The starting design is a 114-residue nanobody set against a universal stress protein from Dialister.

Target: METKKILVPVDGSEPANRAFHIALDLAAKDKAEVTLIDVVDANDMLYATSKVMISPEFYTTIKRKGKELITKLEKEIPESIPHSTEIHVGLPGQMIASVAKEGHFDLIIMGNSGKGALDAFVTGSVSQYVIHHANCPVMIVK

Starting nanobody: QVQLVESGGGLVQAEGSLRLSCLVSGDTSILFIMGWYRQAPGKQREFVARINFFDEKYYADSVRGRFTISKDNSKKTLYLQMGSLQPEDTAVYYCRLFFLGDYWGQGTQVTVSS

Predicted structure:
Amino acid sequence: METKKILVPVDGSEPANRAFHIALDLAAKDKAEVTLIDVVDANDMLYATSKVMISPEFYTTIKRKGKELITKLEKEIPESIPHSTEIHVGLPGQMIASVAKEGHFDLIIMGNSGKGALDAFVTGSVSQYVIHHANCPVMIVK
Amino acid sequence: QVQLVESGGGLVQAEGSLRLSCLVSGDTSILFIMGWYRQAPGKQREFVARINFFDEKYYADSVRGRFTISKDNSKKTLYLQMGSLQPEDTAVYYCRLFFLGDYWGQGTQVTVSS
Repeated sequence: METKKILVPVDGSEPANRAFHIALDLAAKDKAEVTLIDVVDANDMLYATSKVMISPEFYTTIKRKGKELITKLEKEIPESIPHSTEIHVGLPGQMIASVAKEGHFDLIIMGNSGKGALDAFVTGSVSQYVIHHANCPVMIVK
Repeated sequence: QVQLVESGGGLVQAEGSLRLSCLVSGDTSILFIMGWYRQAPGKQREFVARINFFDEKYYADSVRGRFTISKDNSKKTLYLQMGSLQPEDTAVYYCRLFFLGDYWGQGTQVTVSS
């Protein structure tokens, strides 16, 4: 099976960054396209909204922060590699699996995110959820 | 708990238009990611359109340019404006919400006659 569409979850961690670079190498070799996806964890949003009123400034800030990571990574993508980007708010594992299925992605390449103790109330890791629920191969990068 | 109720389906002739609505009720004040999916007889449910928290819109290739997704957070309502309808658009249309879970409506029938 020839790989044509690669989905790359990003979160600013080193494993996600290594996964991103591996995805670029594969895309160049296989002439595939890359989609970067950043999912703002809805649990983090719920904690923030319980402390702060929803305002236009809040919306703008969340969007800006999400775009900063994506924009930085986009600058590293060679012009020869077609790409797109998606920014969402939701449950990261569920969102990644849904986007991969709905966009007919051939491969997910993601970091073995070491989401820390601050995410202690989230059951299971994002990578573990994606491995169990994705409809396509998943490459985990340590 | 969250409930989704679709409306606006019906019978329409080819090249016609319909507007679907999806009312969200329950204990959510924020619509994170919502979408429309459809299932034709004998086929798997397929993605139609999605709108995220930032109002960014995504469409299946088969409906791009003909359908428009939108939402009204104050009314807790998701919309799908369907134009240039063809018989191939005949399906049950479902509303979906991603919010600390995966919620689906019961569906609304859209039938496009030739």

Numbering is sequential along each chain rather than by antibody convention. All structures and binding outcomes here are computational estimates, and none has been measured.

The binder's CDR2 lies along the target strand from Glu86 to Gly90 and reaches helical Tyr59, Ile62 and Lys63, while CDR1 meets Ile54, Val89 and Met95. CDR3 covers target Leu46, Gln94 and Ser98. Binder Tyr37, Phe47, Arg50 and Arg96 gather around target Glu102. Each new design adds mutations to the incumbent, the best design so far.

## Design 1: N52F/D102K

Binder Asn52 hydrogen-bonds to the target's Ile87 backbone and rests against His88, while binder Asp102 grazes Gln94. Benchmarked against the incumbent, N52F/D102K ranks lower for predicted binding and is dropped. No reliable pose emerges. Phenylalanine cannot make the side-chain hydrogen bond, but the charge reversal may also contribute.

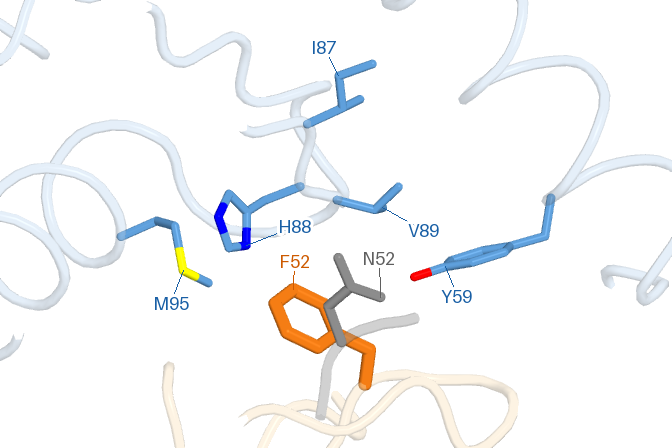
N52F near Ile87 and His88, with the old side chain gray, the new one orange and target residues blue. Throughout, dashed lines are the polar contacts of just the one model drawn; a bond that most other predictions lack is treated as absent in the text.

## Design 2: L100F

Leu100 in CDR3 leans on target Leu46. With L100F, predicted binding comes out about equal, so the incumbent stays. The ring adds target Ala42, Asn43 and Leu91, and binder Phe98 gains Met95, yet the broader contact brings no clear advantage.

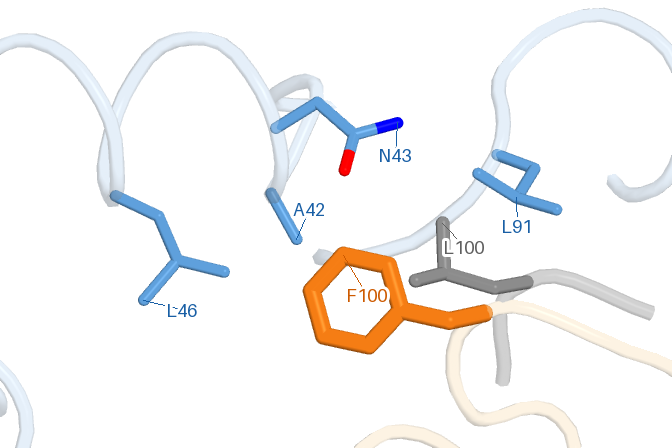
L100F with target Ala42, Asn43, Leu46 and Leu91.

## Design 3: E56Q

Glu56 in CDR2 only brushes target Lys63 and Ile87. The expected effect of E56Q on affinity is detrimental, and it is set aside. The complex cannot be placed with confidence. Glutamine keeps the length but loses the charge, suggesting that an acid near Lys63 helps even without close contact.

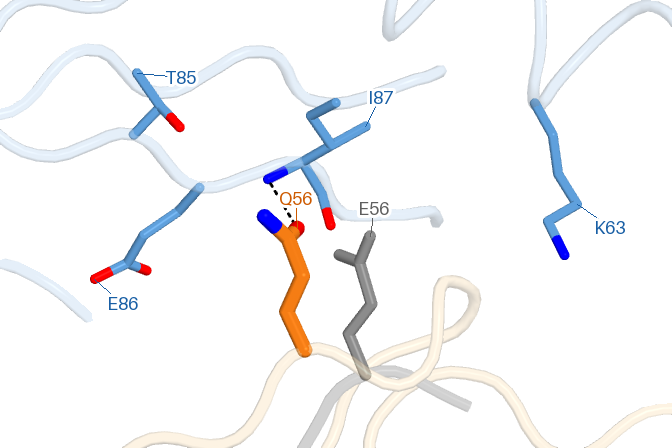
E56Q with target Lys63, Glu86 and Ile87.

## Design 4: E56D

The same Glu56, at the fringe of target Lys63 and Ile87, now becomes aspartate. Against the incumbent, E56D ranks higher for predicted binding and is carried forward. Asp56 forms a salt bridge with Lys63, although binder Ile33 loses His88. The shorter side chain probably positions the negative charge better.

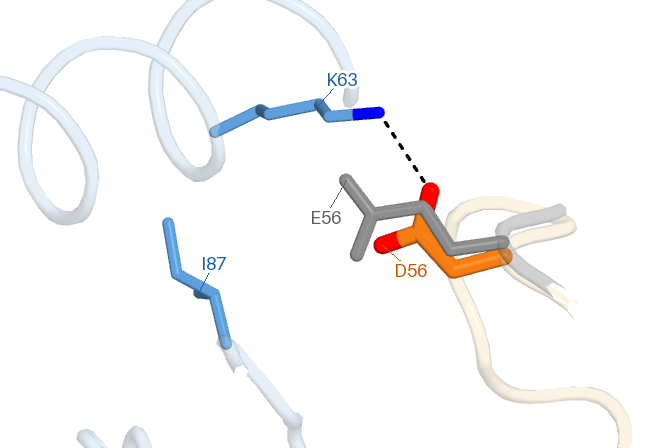
E56D with target Lys63 and Ile87.

## Design 5: F54L

Phe54 in CDR2 sits between the target's helix (Ile62, Lys63) and strand (Ile87, His88, Val89). With F54L, modelled binding comes out far weaker, and the incumbent stands. No dependable pose is found. Leucine is still hydrophobic, so this site likely needs the ring's size and flat shape.

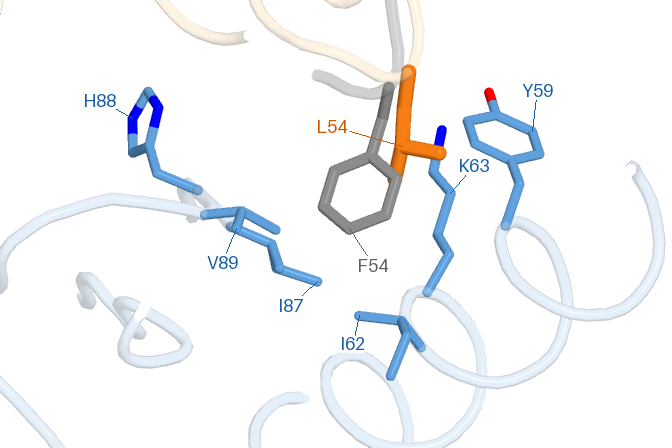
F54L laid onto the earlier design's pose, with target Ile62, Lys63, Ile87 and Val89.

## Design 6: L100I/D102S

Binder Leu100 contacts target Leu46, and binder Asp102 skims Gln94. The predicted effect of L100I/D102S on affinity is strongly detrimental, and neither mutation is kept. The binding arrangement is uncertain. Isoleucine's branch near the backbone may disturb CDR3, or Asp102, also replaced in design 1, may matter more than its slight contact implies.

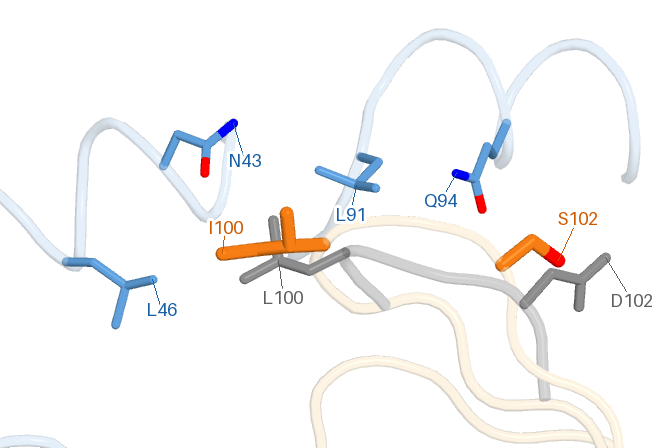
L100I/D102S with target Leu46, Leu91 and Gln94.

## Design 7: Y58G

Binder Tyr58 lies over target Glu86 and His88. Compared with the incumbent, Y58G ranks lower for predicted binding and is discarded. It yields no trustworthy pose. Glycine removes the ring covering this part of the strand and may also loosen CDR2.

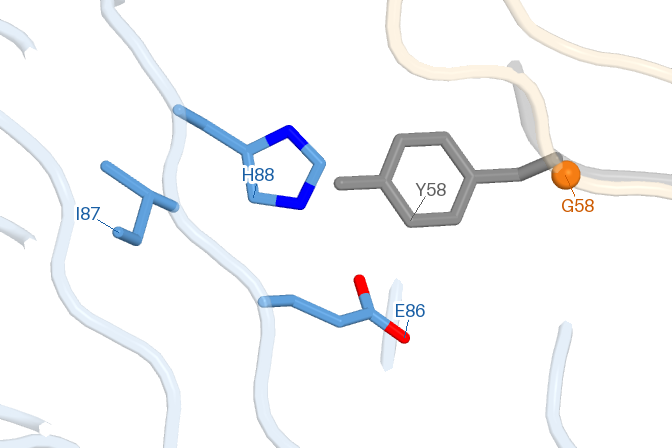
Y58G with target Glu86, Ile87 and His88.

## Design 8: S29T/R50Y

Binder Ser29 has no steady target contact, whereas Arg50 forms salt bridges with Glu86 and Glu102. With S29T/R50Y, computed binding comes out far weaker, leaving the incumbent in place. The pose is unresolved. Losing the positive charge between these acids is the likelier cause, though neither mutation is tried alone.

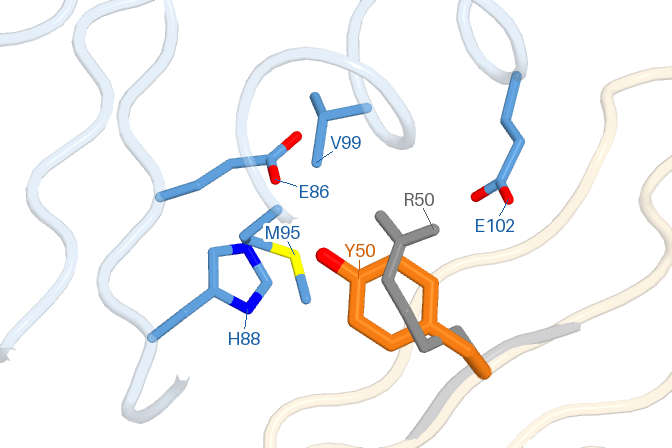
R50Y laid onto the earlier design's pose, with target Glu86, His88 and Glu102.

## Design 9: F99S

Phe99 in CDR3 rests against target Leu46. The expected effect of F99S on affinity is beneficial, and it joins E56D in the incumbent. Ser99 just skims target Leu91, while binder Ile33 regains His88. A small side chain may let the loops settle better, outweighing the lost hydrophobic contact.

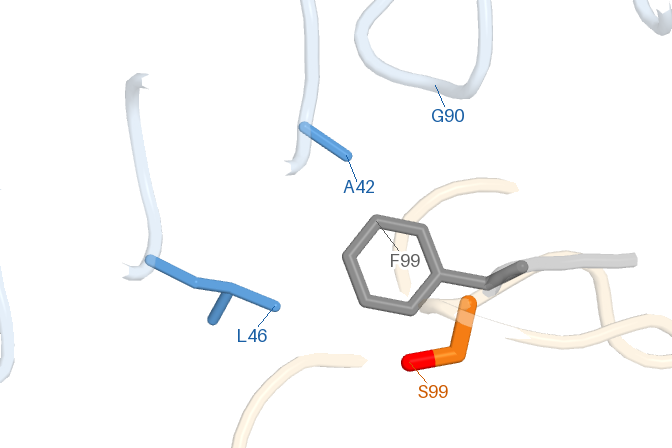
F99S with target Ala42, Leu46 and Gly90.

## Design 10: I33F/N52D

Binder Ile33 touches target His88 and Met95, and Asn52 hydrogen-bonds to His88 and the Ile87 backbone. Benchmarked against the incumbent, I33F/N52D ranks lower for predicted binding and is dropped. Phe33 keeps only Met95 and Asp52 loses its hydrogen bonds, though binder Phe32 gains Leu91. Aspartate lacks asparagine's amide donor, a plausible cause, but the bulkier Phe33 could share responsibility.

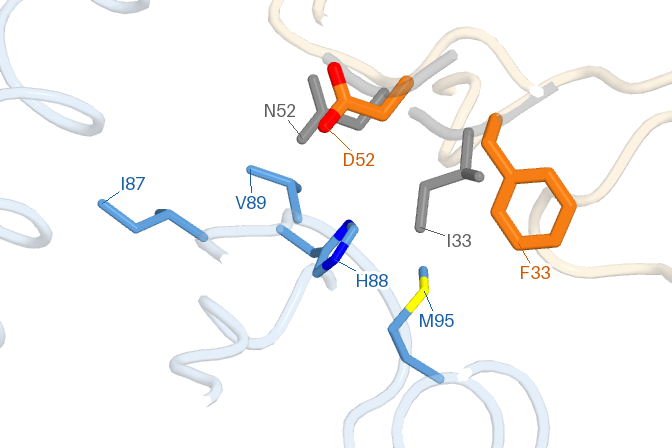
I33F/N52D with target Ile87, His88 and Met95.

## Design 11: S99R

Binder Ser99 makes only glancing contact with target Leu91. With S99R, predicted binding comes out far weaker, so serine stays. No convincing pose results. A long, charged side chain probably suits the surface around Leu46 and Leu91 poorly, and both larger residues tried here trail serine.

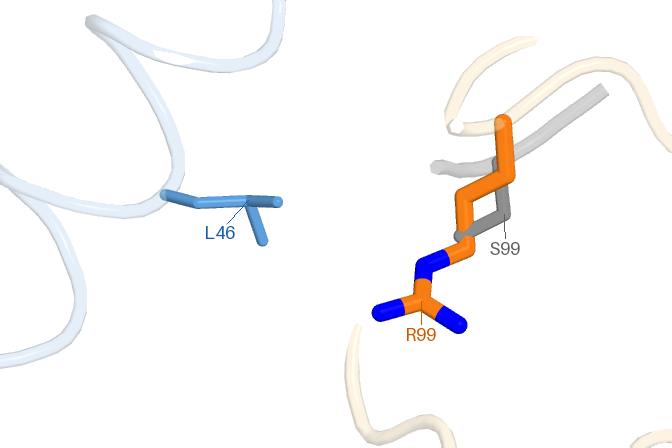
S99R beside target Leu46.

## Design 12: F53V/F98L

Binder Phe53 contacts target Met45, Tyr59 and Val89, and Phe98 lies against Ser98. The modelled effect of F53V/F98L on affinity is strongly beneficial, and both mutations are adopted. Val53 gives up Met45, Leu98 shifts to Gln94, and binder Phe54 trades Ile62 for Tyr59. Smaller hydrophobic residues may let the loops seat better, but the credit cannot be divided.

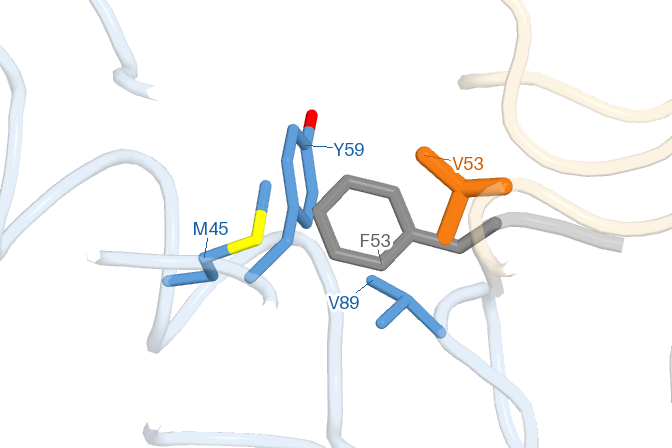
F53V with target Met45, Tyr59 and Val89.

## Design 13: I30L/L100S

Binder Ile30 and Leu100 both now touch target Leu46. Against the incumbent, I30L/L100S ranks lower for predicted binding and is not kept. Leu30 preserves its contact and binder Leu98 gains Met95, but Ser100 leaves Leu46 and merely brushes Leu91. Lost hydrophobic cover is a plausible cause, though I30L may contribute.

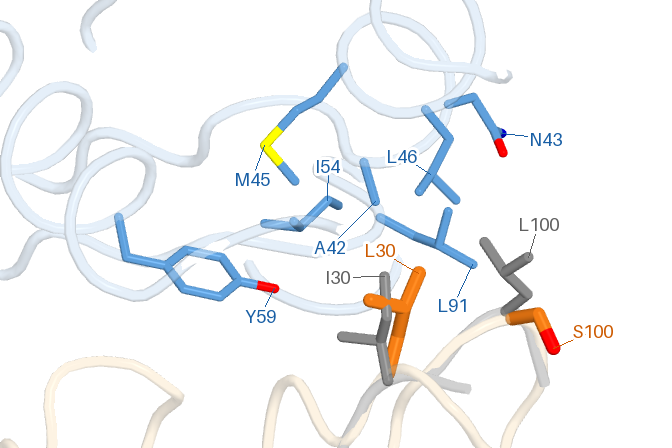
I30L/L100S with target Ala42, Leu46, Ile54 and Leu91.

## Design 14: I33L/L100F

Binder Ile33 meets target Met95, and Leu100 meets Leu46. With I33L/L100F, predicted binding comes out stronger, and this becomes the incumbent. Leu33 keeps Met95, Phe100 spans Ala42, Leu46 and Leu91, and binder Phe32 gains Leu91. Binder Arg50 loses Met95, and Tyr58 loses His88. Fuller cover of the hydrophobic patch may help, but L100F alone was neutral earlier, so the gain could depend on Leu33 or the intervening mutations.

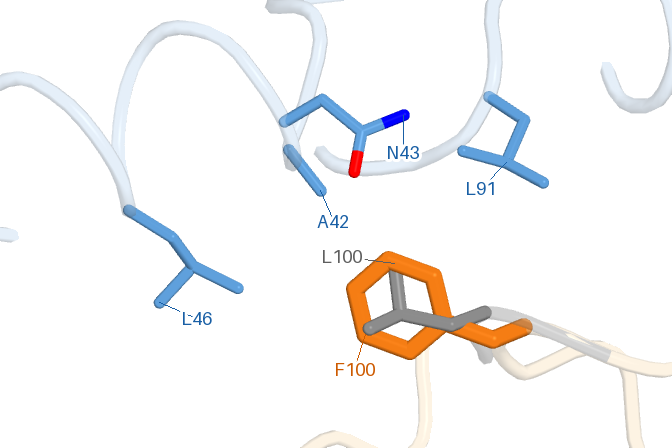
L100F with target Ala42, Asn43, Leu46 and Leu91.

## Design 15: L33F/F54R

Binder Leu33 contacts target Met95, and Phe54 lies among Tyr59, Lys63, Ile87, His88 and Val89. The expected effect of L33F/F54R on affinity is strongly detrimental, and the incumbent holds. Phe33 retains Met95, while Arg54 hydrogen-bonds to the Ile62 and Lys63 backbone but loses Tyr59 and His88.

Elsewhere, binder Gln44 gains His104, and Tyr58 gains His88 and a hydrogen bond to the Ile87 backbone. Binder Asn52 stops resting on His88, and the salt bridges from Arg50 to Glu102 and Asp56 to Lys63 disappear. New hydrogen bonds apparently cannot replace the ring and those charge pairs, though Phe33 may also cost something.

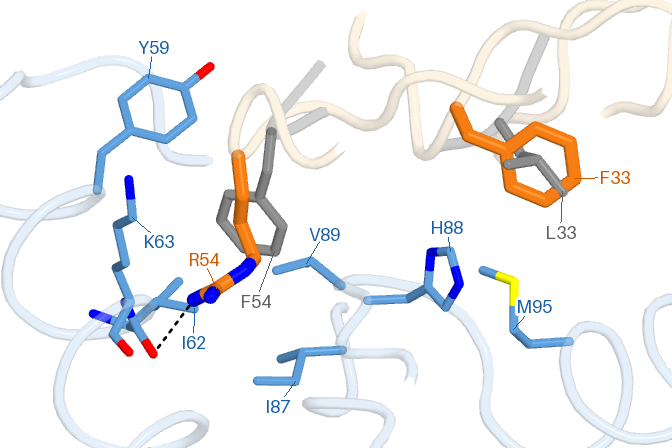
L33F/F54R with target Tyr59, Lys63, Ile87, His88 and Met95.

## The final design

Design 14 is the overall best, carrying I33L/F53V/E56D/F98L/F99S/L100F. Its predicted binding is far stronger than the starting design's, and its interface is modelled with confidence.

Final nanobody: QVQLVESGGGLVQAEGSLRLSCLVSGDTSILFLMGWYRQAPGKQREFVARINVFDDKYYADSVRGRFTISKDNSKKTLYLQMGSLQPEDTAVYYCRLLSFGDYWGQGTQVTVSS

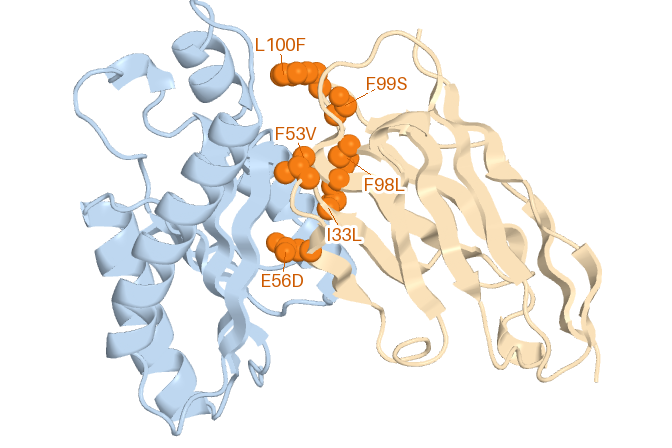
The final complex, with the target pale blue, the binder pale orange and side chains that differ from the start as orange spheres.

## What this target wants

The predictions favor an aromatic binder residue at 54, between the target's helix and strand, with Asn52 hydrogen-bonding to Ile87 and His88 and Tyr58 retained nearby. They also favor complementary charges: binder Arg50 between Glu86 and Glu102, Arg96 at Glu102, and the short acid Asp56 at Lys63.

The target's Ala42, Leu46 and Leu91 patch appears to want hydrophobic cover, supplied by binder Ile30, Phe32 and Phe100, with a small residue at 99. Moderate aliphatic side chains suit binder positions 33, 53 and 98, facing Met95, Val89 and Gln94, although that evidence comes from paired mutations.

The predictions argue against removing the ring at 54 or 58, neutralizing 56, or placing bulk at 99. Less certainly, they disfavor replacing binder Arg50, Asn52 or Asp102, using phenylalanine at 33, or using serine or isoleucine at 100. Extra contacts alone do not reliably improve modelled binding.